A tryptophan on one helix of the target, a STAS domain-containing protein, was the landmark of a largely helical binding site, which it shared with several leucines, a small alanine, a histidine and a few arginines. A nanobody directed at this site was altered one swap at a time. All structures and binding effects described here were predicted by computation, and none was measured.

Target sequence: MADALRWRQDDGALRLEGDLDRNTLLPLWQQREALLNDSSVLDVGQVARVDSSGLALLVHFYHQQEQRGKPLAIIGASDRLRTLIQLYNLSEIIPVRPAD

Starting nanobody: EVQLLESGGGEVQPGGSLRLSCAASGFDIEDNMMSWYRQAPGKQREWVSTIWLFELIAYAESVKGRFTISRDNAKNTLYLQMSSLRAEDTAVYYCAALLLGGGGRRPPPSGPGFYWGQGTLVTVKP

In silico complex, binder last:
Amino acid sequence: MADALRWRQDDGALRLEGDLDRNTLLPLWQQREALLNDSSVLDVGQVARVDSSGLALLVHFYHQQEQRGKPLAIIGASDRLRTLIQLYNLSEIIPVRPAD
Amino acid sequence: EVQLLESGGGEVQPGGSLRLSCAASGFDIEDNMMSWYRQAPGKQREWVSTIWLFELIAYAESVKGRFTISRDNAKNTLYLQMSSLRAEDTAVYYCAALLLGGGGRRPPPSGPGFYWGQGTLVTVKP
């Protein structure tokens, strides 16, 4: 059963919850400019599932913000997300901080 | 084997147009995140534009309204239509692919990861 992607913003943090995958990411993508303009932190600690499309979205957000001079700190990365990053040889491309 | 072969670079006057092409082999561009990057002499490589999934598209602020990314999945070719070119657009332009693995009609033969072409030079004359 898919869990819809949801988010909230406070104190410069964009906090995601639910599934971040091919089937759920579109609304976040569509609102990304407003959300990223106001955020320096992307908290993925409440994200239950991430697939390769979700990872691609995170890579894009990171690179976009780096180019804008607004570094995006991605925090709360699950073991699965960190494993995907390693599998894809992306550890030097997208820095993330682990959960707990 | 993954290959990305850029073409279409050249010299152009300010305000002119060029269309870059990137012929991909060894994977399907439809299933993967495809991007253009560029590198001016003495500068870091910078992101230009991305197309992925159901034609989700993004552009760097410096090129919005002037550049258009597109792809032809049947020819496995990525394009960048550049118009209203400026001296600041002078750079080597690179095609890049983030191979997502799984999920698509077939897995990538070289494994997941970030892959680059050799680049094509665009020079906008002063």
């Amino acid at each position: 059963m898919a869990d819809a992607l949801r988010w909230r913003q406070d104190d410069g943090a964009l906090r995601l919850e639910g599934d971040l995958d091919r089937n759920t990411l579109l609304p976040l993508w569509q609102q990304r400019e407003a959300l990223l303009n106001d955020s320096s932190v992307l908290d993925v600690g409440q994200v239950a599932r991430v697939d390769s499309s979700g990872l691609a979205l995170l890579v894009h957000f990171y690179h976009q913000q780096e180019q804008r001079g607004k570094p995006l700190a991605i925090i709360g990365a699950s073991d699965r997300l960190r494993t995907l990053i390693q599998l894809y040889n992306l550890s030097e491309i997208i820095p993330v901080r682990p959960a707990d | 084997e993954v290959q990305l072969l850029e073409s279409g670079g050249g010299e152009v006057q300010p305000g002119g147009s060029l269309r870059l092409s990137c012929a991909a082999s060894g994977f399907d561009i439809e299933d993967n995140m495809m991007s253009w990057y560029r590198q001016a002499p003495g500068k870091q490589r910078e992101w230009v534009s991305t197309i992925w999934l159901f034609e989700l598209i993004a552009y760097a602020e410096s090129v919005k309204g002037r550049f258009t990314i597109s792809r032809d999945n049947a020819k496995n070719t990525l394009y960048l239509q550049m118009s209203s070119l400026r001296a600041e657009d002078t750079a080597v332009y690179y095609c890049a692919a983030l191979l997502l693995g799984g999920g698509g009609r077939r897995p990538p033969p070289s494994g997941p990861g970030f892959y680059w072409g050799q680049g094509t030079l665009v020079t906008v004359k002063p």

Residues are numbered sequentially along each chain, not by an antibody scheme. At the start, that tryptophan, W29, lay against the binder's CDR2 residues W52, L56 and A58. The target's H60 met M33 of CDR1 and W47 of the framework, while L98 and L100 of CDR3 rested on the target's A56.

The first step changed R to P at position 105, in CDR3, and predicted binding was weaker. The arginine had no lasting contact with the target. The proline lay against the target's L87, and the binder's L100 gained packing against the target's L55 and Y88. These added contacts did not explain the loss, though proline may have constrained the loop unfavorably. The starting design remained the running best.

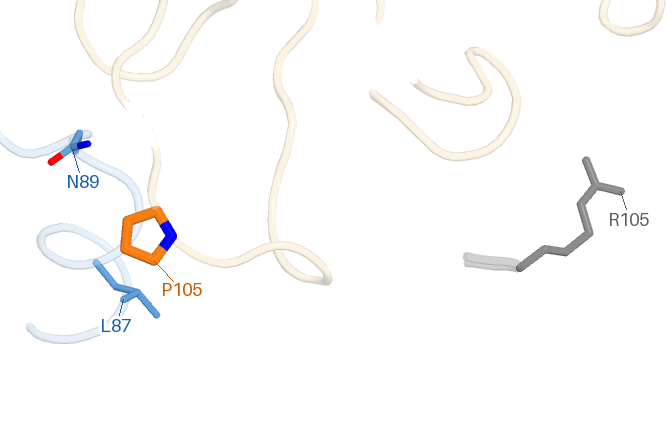
R to P at position 105, with the old side chain gray, the new one orange, and target residues L87 and N89 blue. Here and below, any dashes link polar atoms that lie close in one sampled model; a bond that most other predictions lack is treated as absent in the text.

Swapping I to T at position 57, in CDR2, was predicted to stabilize the complex. The isoleucine's backbone had hydrogen-bonded to the target's R32, whereas the threonine only grazed R32 and W29. Elsewhere, the binder's L100 settled against the target's Y88, and its L53 left the target's R22. A polar side chain may have suited a position where isoleucine found little to pack against. T57 was carried forward.

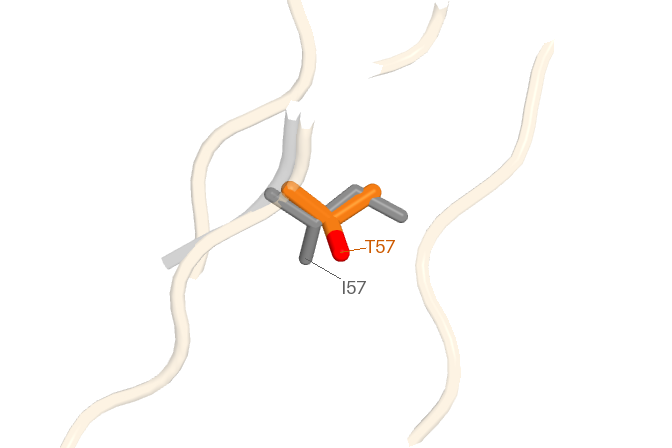
I to T at position 57, with no target residue near enough to be drawn.

With L to V at position 56, computed binding went down sharply. The leucine had rested against the target's L26 and W29, and the variant could not be placed on the target with confidence. Valine is also hydrophobic, but it is shorter and branches next to the backbone, so it probably lacked the reach to cover this patch. L56 was retained.

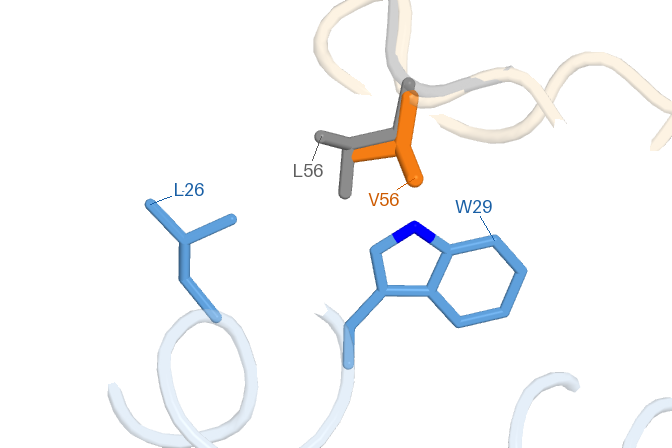
L to V at position 56, overlaid on the earlier pose with target residues L26 and W29.

The next step, M to Y at position 33 in CDR1, ranked better. Methionine had lain against the target's A56 and H60. Tyrosine both packed against H60 and hydrogen-bonded to it, a natural pairing of a hydroxyl-bearing ring with a polar imidazole. The binder also gained a salt bridge from D31 to the target's R22 and a backbone hydrogen bond from G101 to the target's S52, although its K64 came near the target's like-charged R68. Y33 joined T57 in the running best.

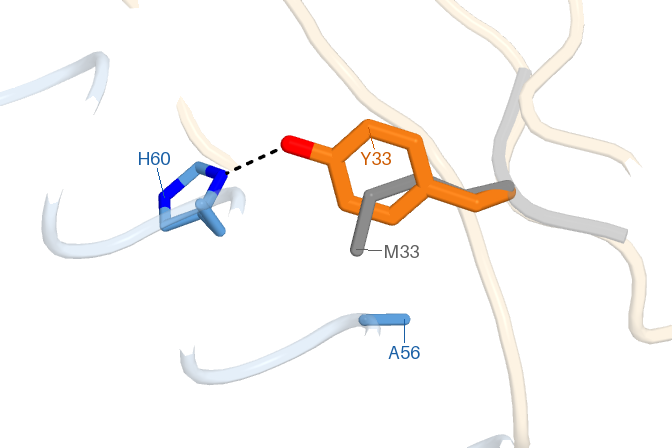
M to Y at position 33, beside target residues A56 and H60.

Changing T to R at position 57 left predicted binding about the same. Like threonine, arginine only brushed the target's W29 and R32. That two such different polar residues performed alike suggested that the earlier gain came from removing isoleucine more than from any particular fit of threonine. T57 stayed.

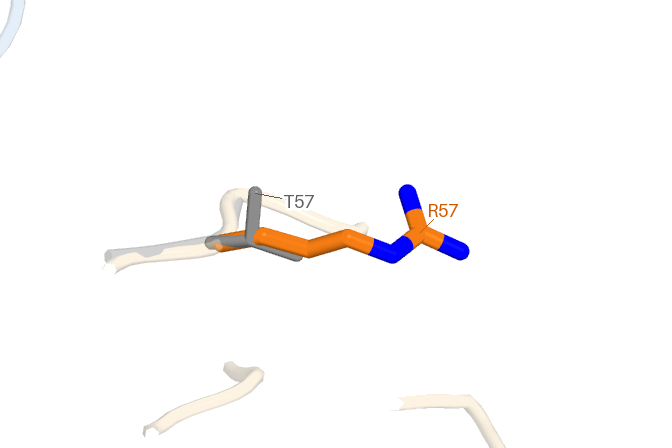
T to R at position 57, where no target residue lies close enough to be shown.

A swap of G to S at position 103, in CDR3, made no appreciable difference to the ranking. Glycine had no steady partner on the target, and serine made only glancing contact with the target's R22, apparently too little to matter. The running best kept its glycine.

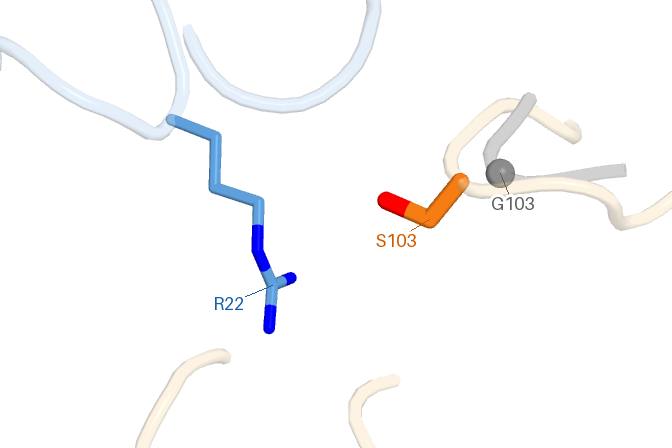
G to S at position 103, with target residue R22.

Predicted binding was far weaker after W to F at position 52. The binder's tryptophan had spanned the target's L25, W29, A56 and L57, but phenylalanine held only A56, and the pose shifted. The binder's Y33 picked up contact with A56, while its F54 came off the target's R22 and its G101 and P112 lost backbone hydrogen bonds to the target's S52 and N89. The broad indole seemed to seat the whole nanobody in a way that a smaller ring could not. W52 was kept.

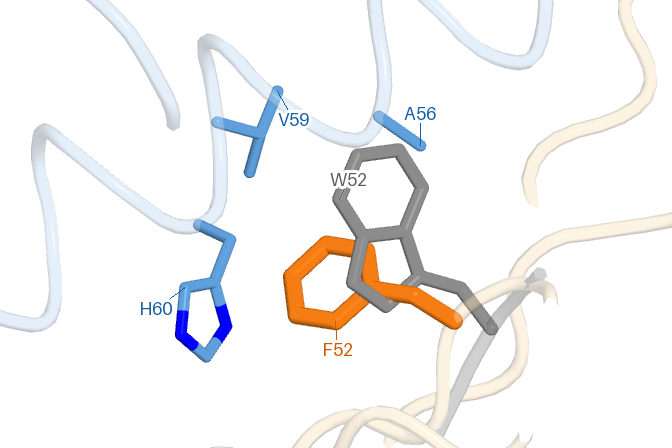
W to F at position 52, with the old binder overlaid on the new pose and target residues A56, V59 and H60 drawn.

When CDR3 was changed from P to G at position 112, computed binding went up. Proline had packed against the target's Y88 and made a backbone hydrogen bond to N89, whereas glycine merely skirted the target's N89, E92 and I93. Elsewhere, the binder's P107 came to rest on N89 and its L53 returned to the target's R22, while its G101 lost the bond to the target's S52. Since the position itself gave up contact, the benefit may have come from freeing the loop of proline's rigid ring. G112 entered the running best alongside Y33 and T57.

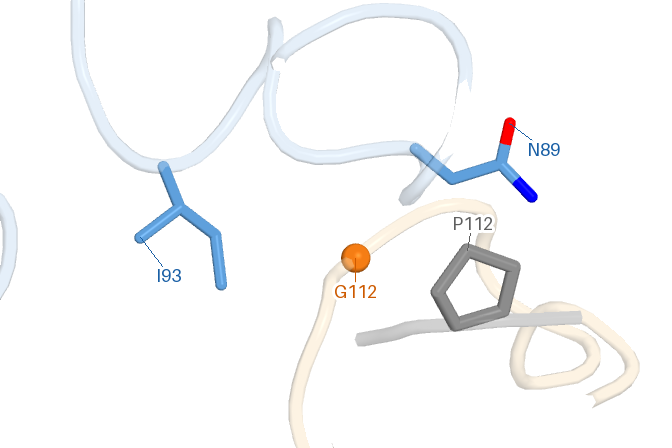
P to G at position 112, with the old binder overlaid on the new pose beside target residues N89 and I93.

The swap of A to Y at position 58 was predicted to destabilize the complex severely. Alanine's methyl group had sat against the target's W29, and with tyrosine no reliable pose emerged. The likely reason was a lack of room for a ring where CDR2 approached the tryptophan so closely. A58 remained.

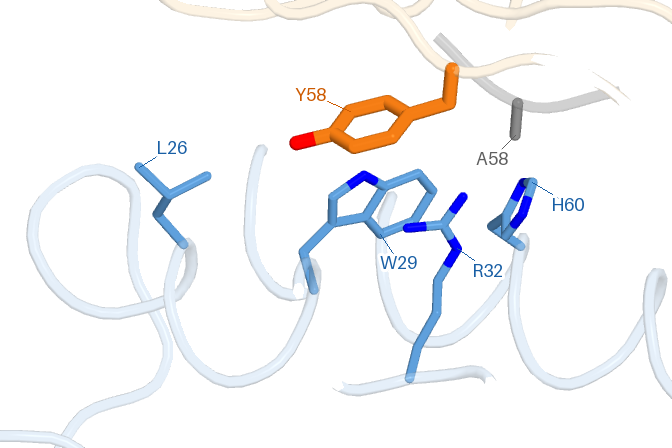
A to Y at position 58, among target residues L26, W29, R32 and H60.

A design with G to I at position 101 ranked about level with the running best. Glycine had lightly touched the target's S52 and Y88, and isoleucine found no stable contact, although the binder's neighboring L100 gained a backbone hydrogen bond to Y88. A hydrophobic side chain generally helps only when it has a surface to bury against. The swap was not adopted.

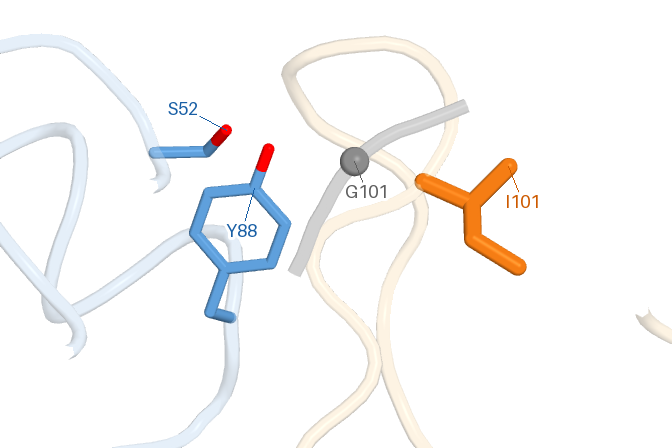
G to I at position 101, with target residues S52 and Y88.

Computed binding held roughly steady with G to L at position 113. The glycine had brushed the target's Y88, N89 and L90, but leucine made no persistent contact, and the binder's P107 slipped off N89. Here too, CDR3 seemed to accommodate extra bulk without putting it to use, and the running best was unchanged.

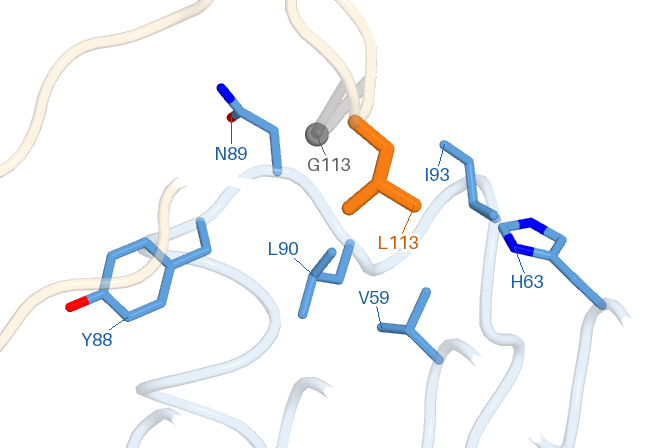
G to L at position 113, with target residues V59, H63, Y88, N89, L90 and I93.

Exchanging W to Y at position 52 gave a design that ranked far worse. Where tryptophan had covered the target's L25, W29, A56 and L57, the tyrosine variant had no trustworthy pose from which to read contacts. Together with the phenylalanine result, this implied that aromatic character was not enough and that the patch called for the size and shape of an indole. W52 again stayed.

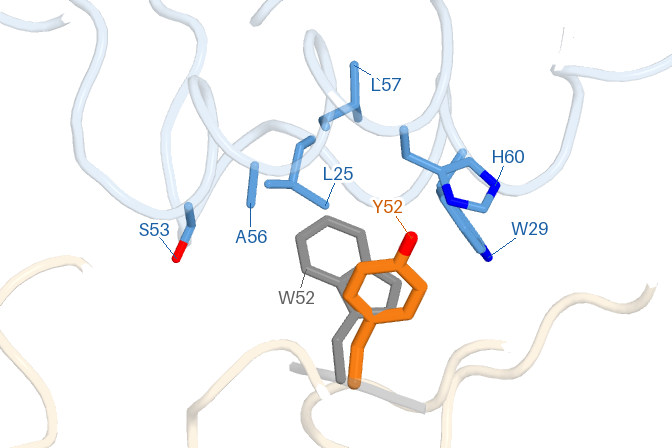
W to Y at position 52, overlaid on the earlier pose with target residues L25, W29, S53, A56, L57 and H60.

After A to W at position 58, predicted binding was much weaker. The new ring kept alanine's contact with the target's W29 and reached H60 as well. However, the binder's W47 lost both its packing against H60 and its backbone hydrogen bond to the target's Q67, and the binder's L53 parted from the target's L25. The large side chain appeared to win contact by displacing its neighbors, consistent with the crowding inferred for tyrosine. Alanine was retained.

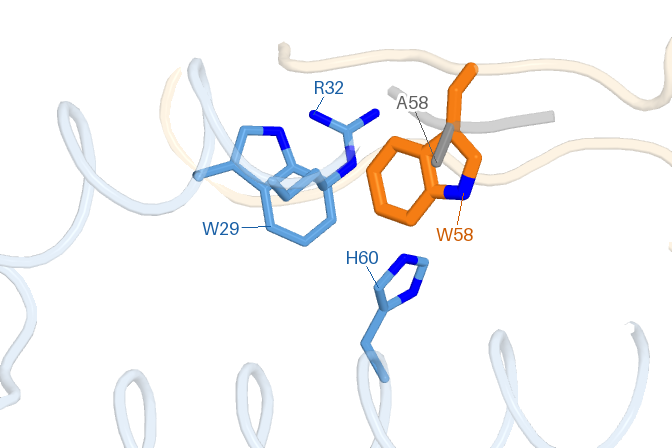
A to W at position 58, beside target residues W29, R32 and H60.

The step from G to E at position 101 was predicted to be essentially neutral. Glutamate kept a faint contact with the target's Y88 but not glycine's with S52. The binder's L100 gained a backbone hydrogen bond to Y88, and its P107 left the target's N89. Neither a charged nor a hydrophobic side chain had found a real partner here, and G101 stayed.

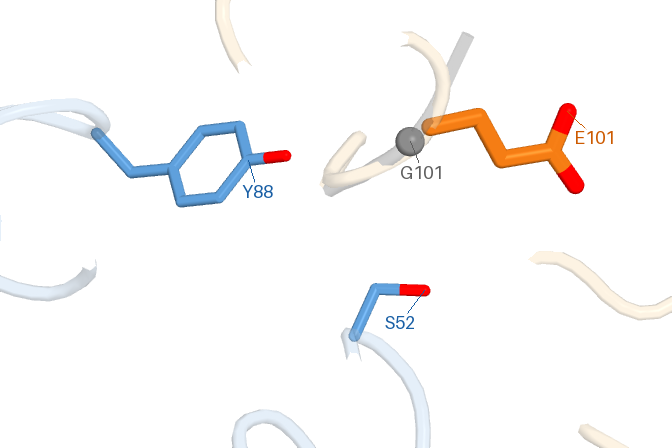
G to E at position 101, with target residues S52 and Y88.

Swapping Y to Q at position 33 sent computed binding steeply down. In place of tyrosine's packing and hydrogen bond with the target's H60, glutamine only grazed H60 and A56. The target's R22 lost its salt bridge to the binder's D31 and its contact with L53, and the binder's P107 came away from the target's N89. Glutamine can form hydrogen bonds too, so the rigid ring probably mattered, both as a packing surface and as a means of positioning the hydroxyl. Y33 was kept.

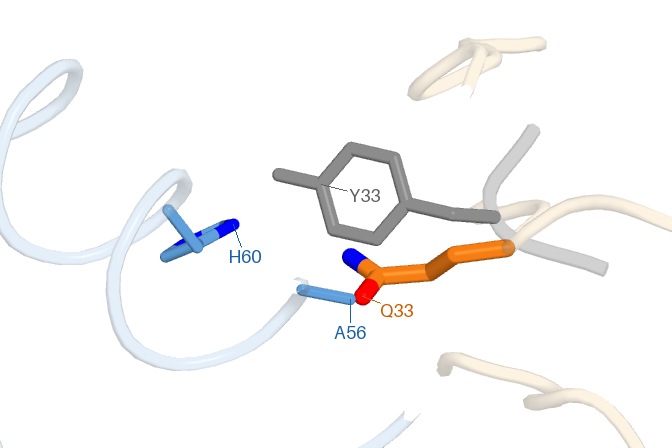
Y to Q at position 33, beside target residues A56 and H60.

With G to A at position 112, the ranking scarcely moved. Alanine replaced glycine's light contacts with packing against the target's Y88, while the binder's P107 lost the target's N89. Because alanine did as well as glycine, the earlier gain seemed to reflect the removal of proline more than glycine's special flexibility or the P107 contact. The running best kept G112.

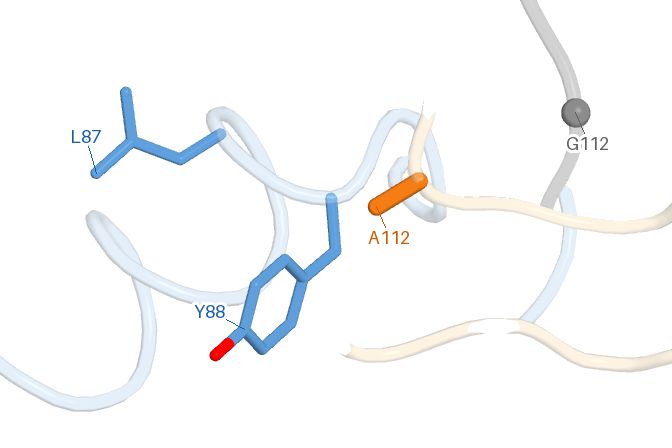
G to A at position 112, with the old binder overlaid on the new pose near target residues L87 and Y88.

Changing L to Y at position 98, in CDR3, was predicted to destabilize the complex greatly. Tyrosine preserved leucine's contacts with the target's A56 and V59 and extended to L90. The binder's P107 left the target's N89, but that had also happened in neutral steps, so the contacts did not account for the drop. A larger ring or a buried hydroxyl may have been costly on this nonpolar surface. L98 was retained.

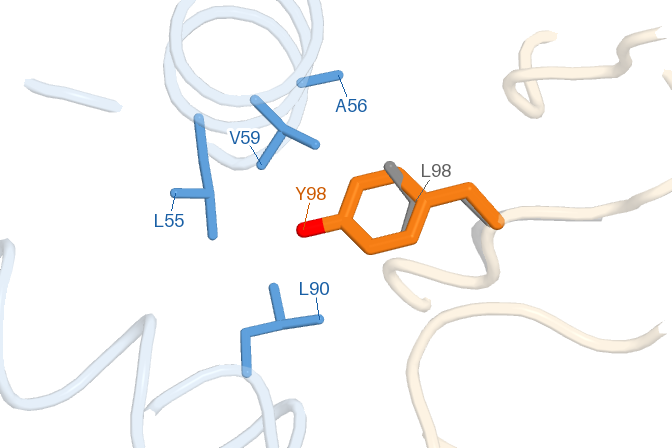
L to Y at position 98, among target residues L55, A56, V59 and L90.

The best design overall combined I to T at position 57, M to Y at position 33 and P to G at position 112. It ranked far better than the starting nanobody, and its interface was predicted with confidence.

Final nanobody: EVQLLESGGGEVQPGGSLRLSCAASGFDIEDNYMSWYRQAPGKQREWVSTIWLFELTAYAESVKGRFTISRDNAKNTLYLQMSSLRAEDTAVYYCAALLLGGGGRRPPPSGGGFYWGQGTLVTVKP

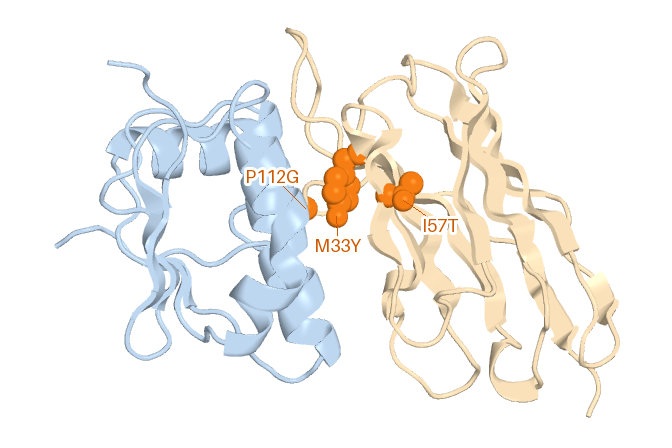
The whole final complex, with the target pale blue, the binder pale orange and the side chains that differ from the start as orange spheres.

Against this target, the predictions favored a closely fitted hydrophobic surface around W29 and its neighboring leucines, built from tryptophan at binder position 52, leucine at 56 and a small alanine at 58. They also favored tyrosine at binder position 33, offering the target's H60 both a ring and a hydrogen bond, and leucine at 98 against the target's A56 and V59. Supporting contacts, never tested by a swap, came from the binder's D31, L53 and F54 around the target's R22, from its W47 at the target's H60 and Q67, and from L100, P107 and F114 in CDR3.

At the margins of the interface, the predictions preferred a polar residue to isoleucine at binder position 57 and glycine or alanine to proline at 112, and were indifferent to the side chains tried at 101, 103 and 113. They argued against smaller rings at 52, a shorter branch at 56, large aromatics at 58, tyrosine at 98, glutamine at 33 and proline at 105. Side chains matched in size and shape to their part of the target fared better in the models than those that simply touched more of it.